Target, the universal stress protein of Thermodesulforhabdus norvegica: MEDRILAVINGKELLRETLVRACEFAARTSAAVLVLVVLQEDSDCLLESEIRSRIEPLIDEQRLNGINVEYFIVWGDVRREVIRFIVEHNVNSVVWPFVENEEILSAAVQVQRVTGCRVEFVRSRMKQ

Starting nanobody, numbered sequentially along its chain: QVQLQESGGGLVQAGGSLRLSCAASERSSDISSMGWFRQAPGREREFLAQIILVIDYPYYAESVKDRTTISRDNAKNTVYLEMNNLNADDTGIYFCAAGRVRRLGQEDSFRYWGQGTQVTVSS

Modelled complex:
Amino acid sequence: MEDRILAVINGKELLRETLVRACEFAARTSAAVLVLVVLQEDSDCLLESEIRSRIEPLIDEQRLNGINVEYFIVWGDVRREVIRFIVEHNVNSVVWPFVENEEILSAAVQVQRVTGCRVEFVRSRMKQ
Amino acid sequence: QVQLQESGGGLVQAGGSLRLSCAASERSSDISSMGWFRQAPGREREFLAQIILVIDYPYYAESVKDRTTISRDNAKNTVYLEMNNLNADDTGIYFCAAGRVRRLGQEDSFRYWGQGTQVTVSS
Repeated sequence: MEDRILAVINGKELLRETLVRACEFAARTSAAVLVLVVLQEDSDCLLESEIRSRIEPLIDEQRLNGINVEYFIVWGDVRREVIRFIVEHNVNSVVWPFVENEEILSAAVQVQRVTGCRVEFVRSRMKQ
Repeated sequence: QVQLQESGGGLVQAGGSLRLSCAASERSSDISSMGWFRQAPGREREFLAQIILVIDYPYYAESVKDRTTISRDNAKNTVYLEMNNLNADDTGIYFCAAGRVRRLGQEDSFRYWGQGTQVTVSS
């Protein structure tokens, strides 16, 4: 019923850029934003804590700007967890970090093929 | 063209179980989920179960989830429906369906349909 935009976070790279881009889309479309952090099973608790400390101020800022946004952390394979999340939360479109990691980029292609969601990649403008 | 073939229907005694199978004739890029529906005489077709193939994720209608299992055999392009503790209300035509998944349990997400297999539960 309500449009839902998913921001996929698979680490610290492009975390802010991906979250903010999803919120920019939501501002134009009145959609809700769901932020999904997918950590590998062998990640230590320091990484989770660091991710939370980066995400929470960004979410607070976006909420002050009127964006309906919340985040979730799961552990597992990025392709599996993102597909599961999309179908469980009726996600319409996905914002994905364009990181130099074949497994992560291949997962985005698979997500699009399986779910039919539109996938937008976010890149760093400062990397040349 | 993708064709779906159900098998395993027939007469079952009340309290018994059924095991249906559905074989897809080929893989297709627009099939990411397969599922089962049924239609009792004079009633509208109802959703029972579906499975998201690549992640092996089952989803069930609330009315049957306690006694129903959907599974797949990846090597054979085949999905199975097992339902236990049958009663007369389970009588009907059971259809296999395949398509993309966006919203779970939605009939209009399934592009391909089998011809159906009759299941009759005797008391």

Every structure and verdict here comes from computer prediction, with nothing measured in a laboratory.

## Variant 1

Q: What do I55D in CDR2 and R103L in CDR3 do together?

A: The pair underperforms in silico. Originally, Ile55 lies against target Arg80, Ile83 and Arg84, its backbone hydrogen-bonding to Arg80, while Arg103 touches target Asn90. The variant cannot be placed reliably. Aspartate may suit that partly nonpolar patch poorly, but either mutation could be responsible.

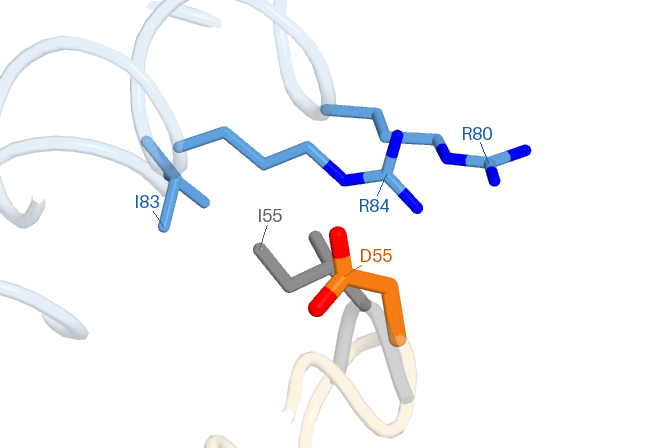
I55D beside target Arg80, Ile83 and Arg84, with the old side chain gray, the new orange and the target blue. The close-ups each come from a single predicted structure, whose polar contacts are dashed; the text counts only contacts that most of the models share.

## Variant 2

Q: How does S32L in CDR1 fare?

A: It is predicted to be tolerated, without gain. Ser32 touches target Val114 and hydrogen-bonds to its backbone. Leucine forfeits that bond but touches Arg113 as well, perhaps an even trade.

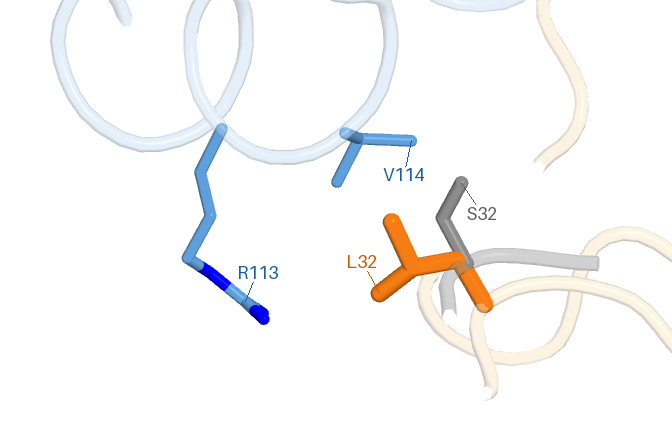
S32L with target Arg113 and Val114.

## Variant 3

Q: What about I55Q alone?

A: This is a poorer predicted binder. Isoleucine's contacts with target Arg80, Ile83 and Arg84 give way to an uncertain binding position. The patch probably favors a hydrocarbon over a polar amide.

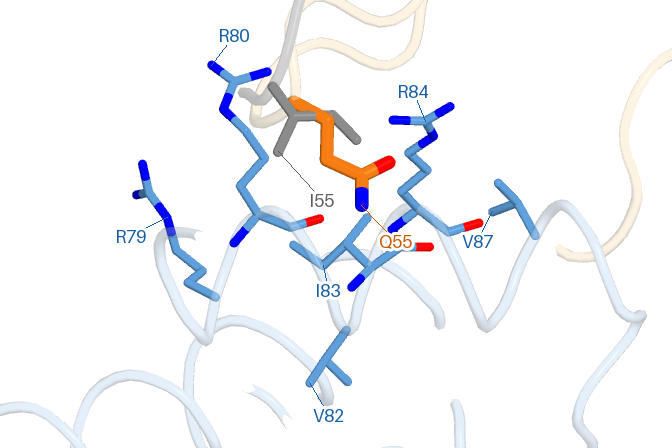
I55Q, overlaid on the earlier pose, with target Arg80, Ile83 and Arg84.

## Variant 4

Q: Does L104I in CDR3 matter?

A: The modelled interface improves greatly, making this the incumbent, or running best. Both isomers touch target Val87, but CDR2 changes: Tyr57 switches its hydrogen bond from target Glu88 to Arg84, and Tyr59 now touches Val87 and bonds to Glu88. Isoleucine's branching near the backbone may help the loops settle differently.

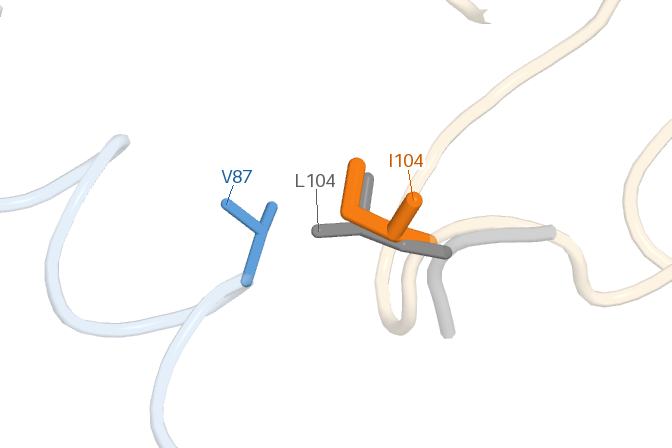
L104I beside target Val87.

## Variant 5

Q: What happens with I55L and R102N?

A: The variant is inferior by the score. Leu55 keeps target Arg80 and Ile83, adding Arg84 and a backbone bond to Arg80. In CDR3, Arg102 touches target Cys117 and bonds to Gly116's backbone, whereas the shorter asparagine only meets Thr115. The binder also loses Ile52's contact with Ile83 and Tyr57's bond to Arg84. Neither mutation is isolated.

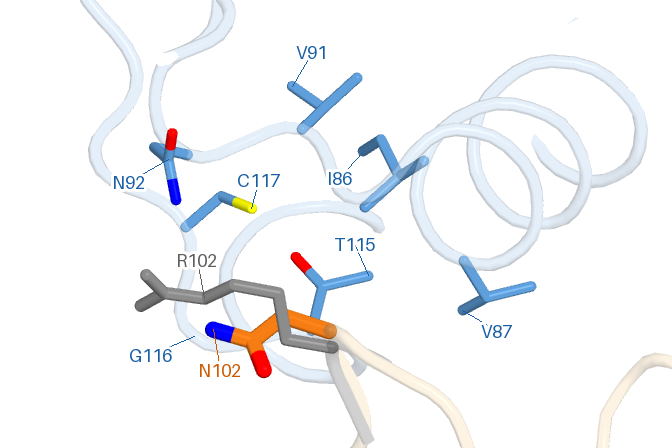
R102N near target Thr115, Gly116 and Cys117.

## Variant 6

Q: How do Y57S and R103G compare with the incumbent?

A: Together they are predicted to be severely damaging. Serine loses Tyr57's packing and hydrogen bond with target Arg84, glycine scarcely reaches Arg103's partner Asn90, and the binder's Ile52 leaves Ile83. Both replacements are probably too small, though their shares are unknown.

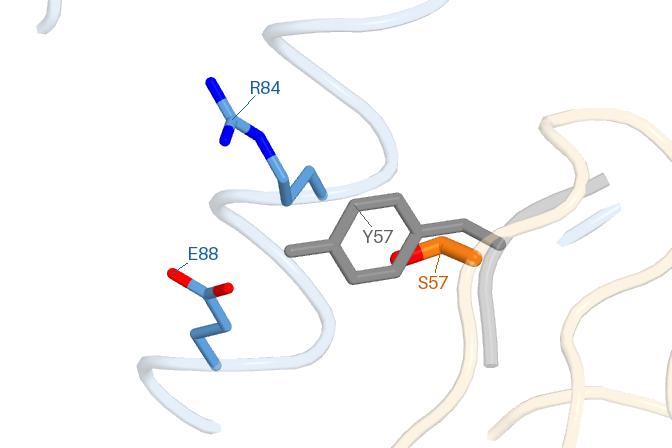
Y57S with target Arg84 and Glu88.

## Variant 7

Q: What follows from V54A in CDR2?

A: The score is essentially level. Valine rests against target Val114, while alanine instead forms a backbone hydrogen bond to Arg79, which may offset the lost packing.

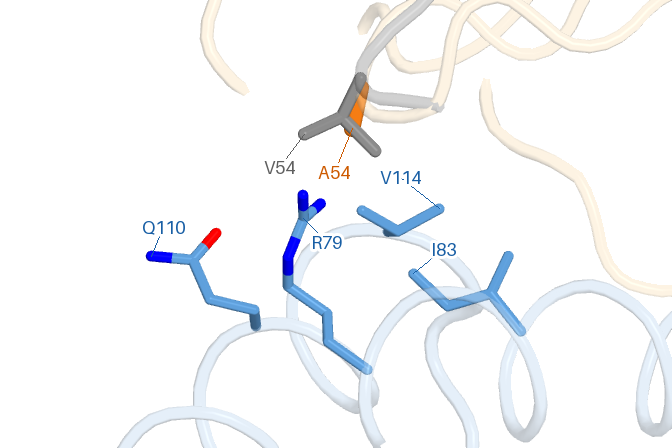
V54A near target Arg79 and Val114.

## Variant 8

Q: What is the effect of Y59F in CDR2?

A: The modelled interface deteriorates sharply. Tyr59 lies against target Val87 and Glu88 and hydrogen-bonds to the latter; with phenylalanine, no dependable pose emerges. Only the hydroxyl is removed, suggesting that its bond to the carboxylate anchors the binder.

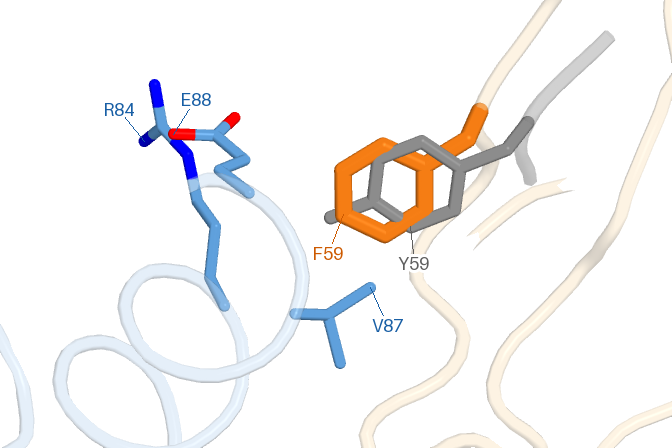
Y59F with target Arg84, Val87 and Glu88.

## Variant 9

Q: What comes of pairing S32T with V101I in CDR3?

A: The pair outperforms in silico and becomes the incumbent. Threonine retains serine's contact and hydrogen bond with target Val114, while Ile101 extends valine's reach from target Val87 to Val114 too. The binder's Arg100 gains Thr115, though Ile52 loses Val87. The added carbons plausibly fill space, but the credit cannot be divided.

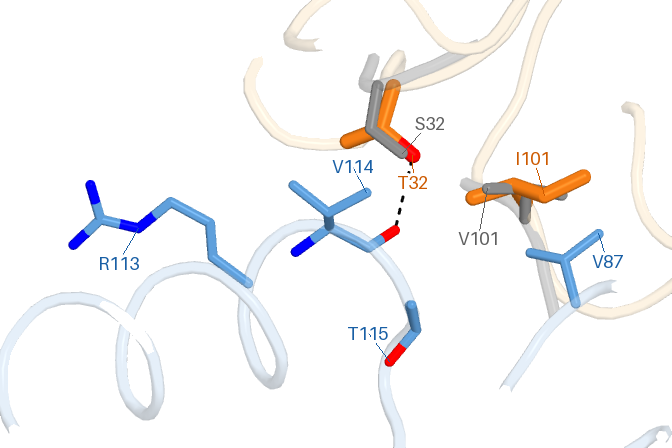
V101I and S32T with target Val87, Arg113, Val114 and Thr115.

## Variant 10

Q: How do I52T and Y57R, both in CDR2, perform?

A: They make a much poorer predicted binder, with no trustworthy placement. In the incumbent, Ile52 touches target Ile83, and Tyr57 lies against Arg80 and Arg84, bonding to the latter. Threonine offers less nonpolar surface, and arginine may be repelled by those like charges; either could contribute.

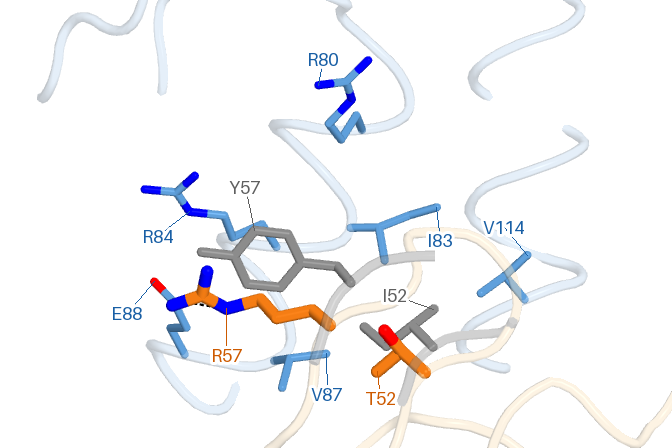
Y57R and I52T near target Arg80, Ile83 and Arg84.

## Variant 11

Q: And I52W with Y59D?

A: This variant is far inferior by the score. Ile52's contact with target Ile83 and Tyr59's hold on Val87 and Glu88 give way to an unresolved pose. Tryptophan may crowd the site, and aspartate may repel Glu88, but the effects are inseparable.

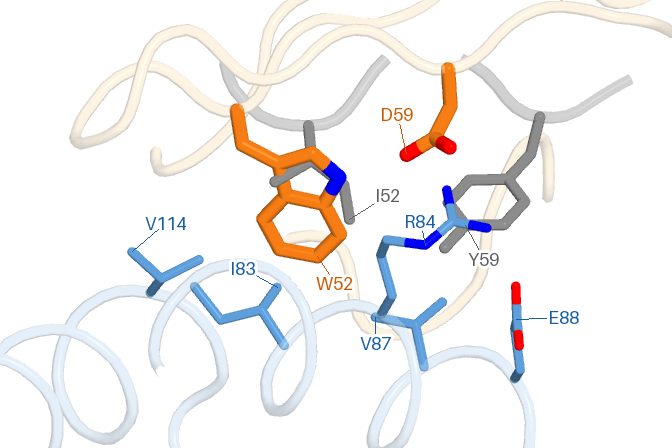
I52W and Y59D near target Ile83, Val87 and Glu88.

## Variant 12

Q: What does Y59F do alongside R103K?

A: The combination underperforms badly in silico. Phe59 still touches target Val87 and Glu88 but lacks tyrosine's hydrogen bond. Lys103 keeps arginine's contact with target Asn90, while the binder's Arg100 loses Thr115. Given variant 8, the missing hydroxyl is the likelier cause.

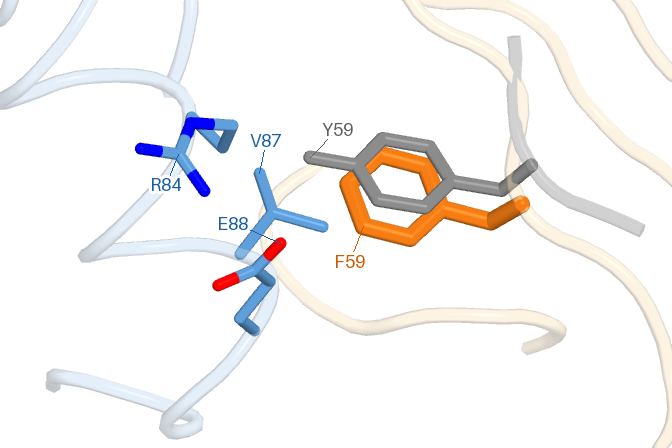
Y59F beside target Arg84, Val87 and Glu88.

## Variant 13

Q: Where do Y57K and R102L lead?

A: The modelled interface deteriorates severely, leaving the binder's position uncertain. Tyr57 ordinarily engages target Arg80 and Arg84, and Arg102 now bonds to target Thr115's backbone. Lysine brings positive charge toward the arginines, and leucine's side chain cannot hydrogen-bond, so both are suspects.

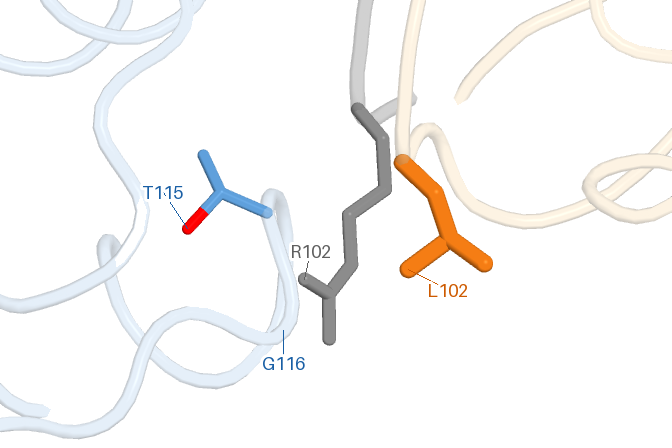
R102L with target Thr115 and Gly116.

## Variant 14

Q: What does R100F in CDR3 change?

A: It is predicted to be damaging. Arg100 hydrogen-bonds to target Arg113's backbone and touches Thr115, whereas phenylalanine merely grazes Arg113 and Val114. A long hydrogen-bond donor apparently suits this spot better than a ring.

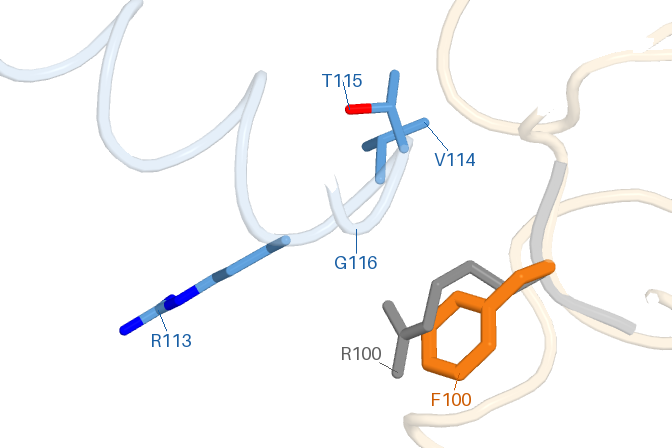
R100F near target Arg113, Val114 and Thr115.

## Variant 15

Q: Does R111K in CDR3 make a difference?

A: In silico, it performs much like the incumbent. Neither side chain makes lasting contact with the target, and the positive charge is preserved.

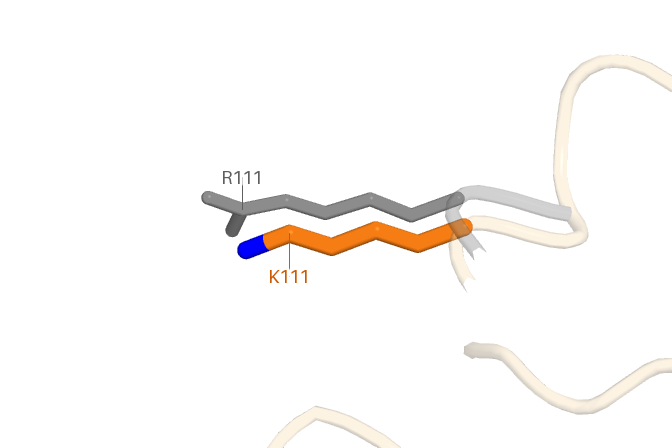
R111K, with no target residue near enough to draw.

## Variant 16

Q: How is I104F judged?

A: It yields a poorer predicted binder. Phenylalanine touches target Val87 and Glu88, as isoleucine does, but the binder loses Tyr57's bond to Arg84 and Tyr59's Val87 contact and Glu88 bond. These are the gains of variant 4, suggesting that shape at position 104 governs how the tyrosines sit.

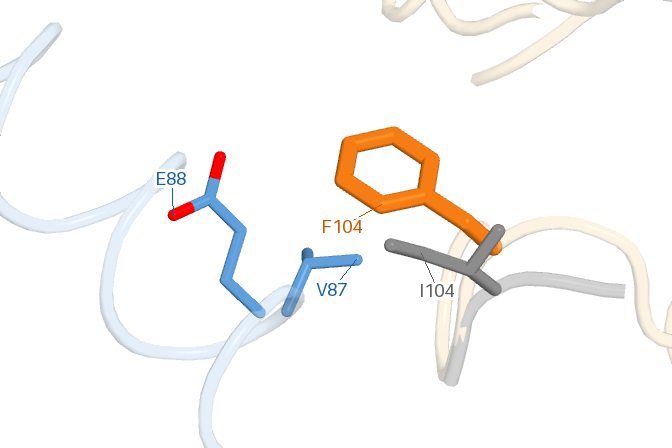
I104F with target Val87 and Glu88.

## Variant 17

Q: What about S28T in CDR1?

A: The modelled interface is about as good as before. Neither serine nor threonine consistently reaches the target, so the extra methyl probably has little to act on.

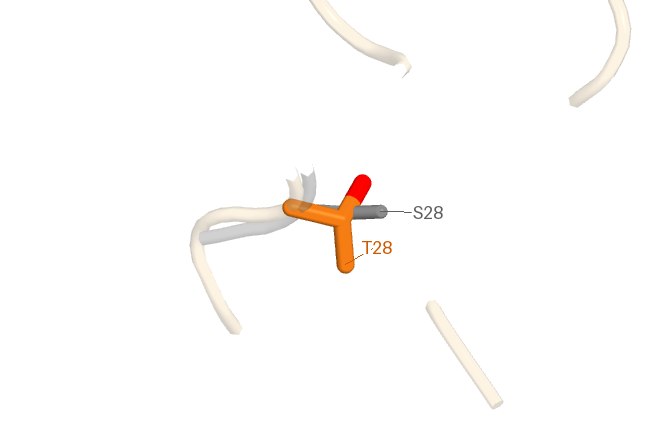
S28T, with no target residue within drawing range.

## Variant 18

Q: What results from S33Q in CDR1?

A: It is superior by the score and becomes the incumbent. Neither serine nor glutamine holds a stable target contact, and the binder's Ile104 loses target Val87, so the contacts do not explain the gain.

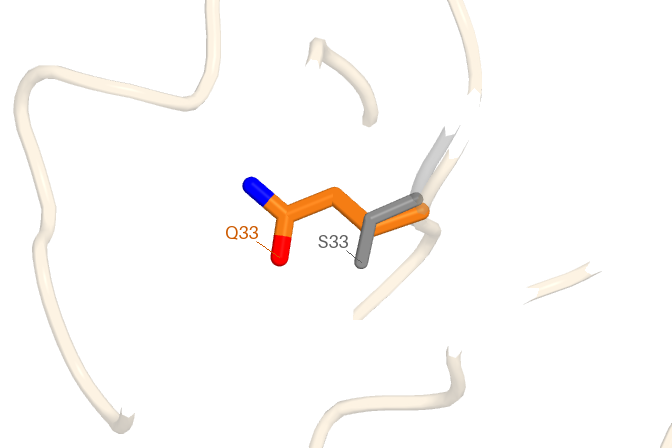
S33Q, with no target residue close enough to show.

## The final design

The best design overall carries S32T, S33Q, V101I and L104I. It is a far better predicted binder than the start, with a confidently modelled interface.

Its sequence: QVQLQESGGGLVQAGGSLRLSCAASERSSDITQMGWFRQAPGREREFLAQIILVIDYPYYAESVKDRTTISRDNAKNTVYLEMNNLNADDTGIYFCAAGRIRRIGQEDSFRYWGQGTQVTVSS

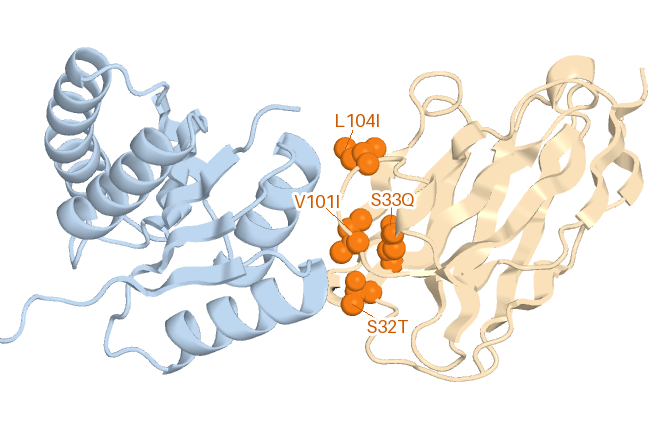
The final complex, with the target pale blue, the binder pale orange and the mutated side chains as orange spheres.

## What this target wants

The predictions favor nonpolar side chains against the target's helical Ile83, Val87 and Val114, supplied by the binder's Ile52, Ile55 and Ile101. Around these they favor hydrogen bonds: Tyr59 to target Glu88, Tyr57 to Arg84, and Thr32 and Arg100 to the backbones of Val114 and Arg113. Isoleucine at 104 outperforms both leucine and phenylalanine, seemingly by supporting the tyrosines. Gln33 helps for reasons unknown, while positions 28, 54 and 111 tolerate the modest changes tried.

Single mutations argue against removing Tyr59's hydroxyl, placing glutamine at 55, or using phenylalanine at 100 or 104. Paired mutations warn, less conclusively, against positive or tiny residues at 57, negative charge at 55 or 59, and replacing Ile52, Arg102 or Arg103.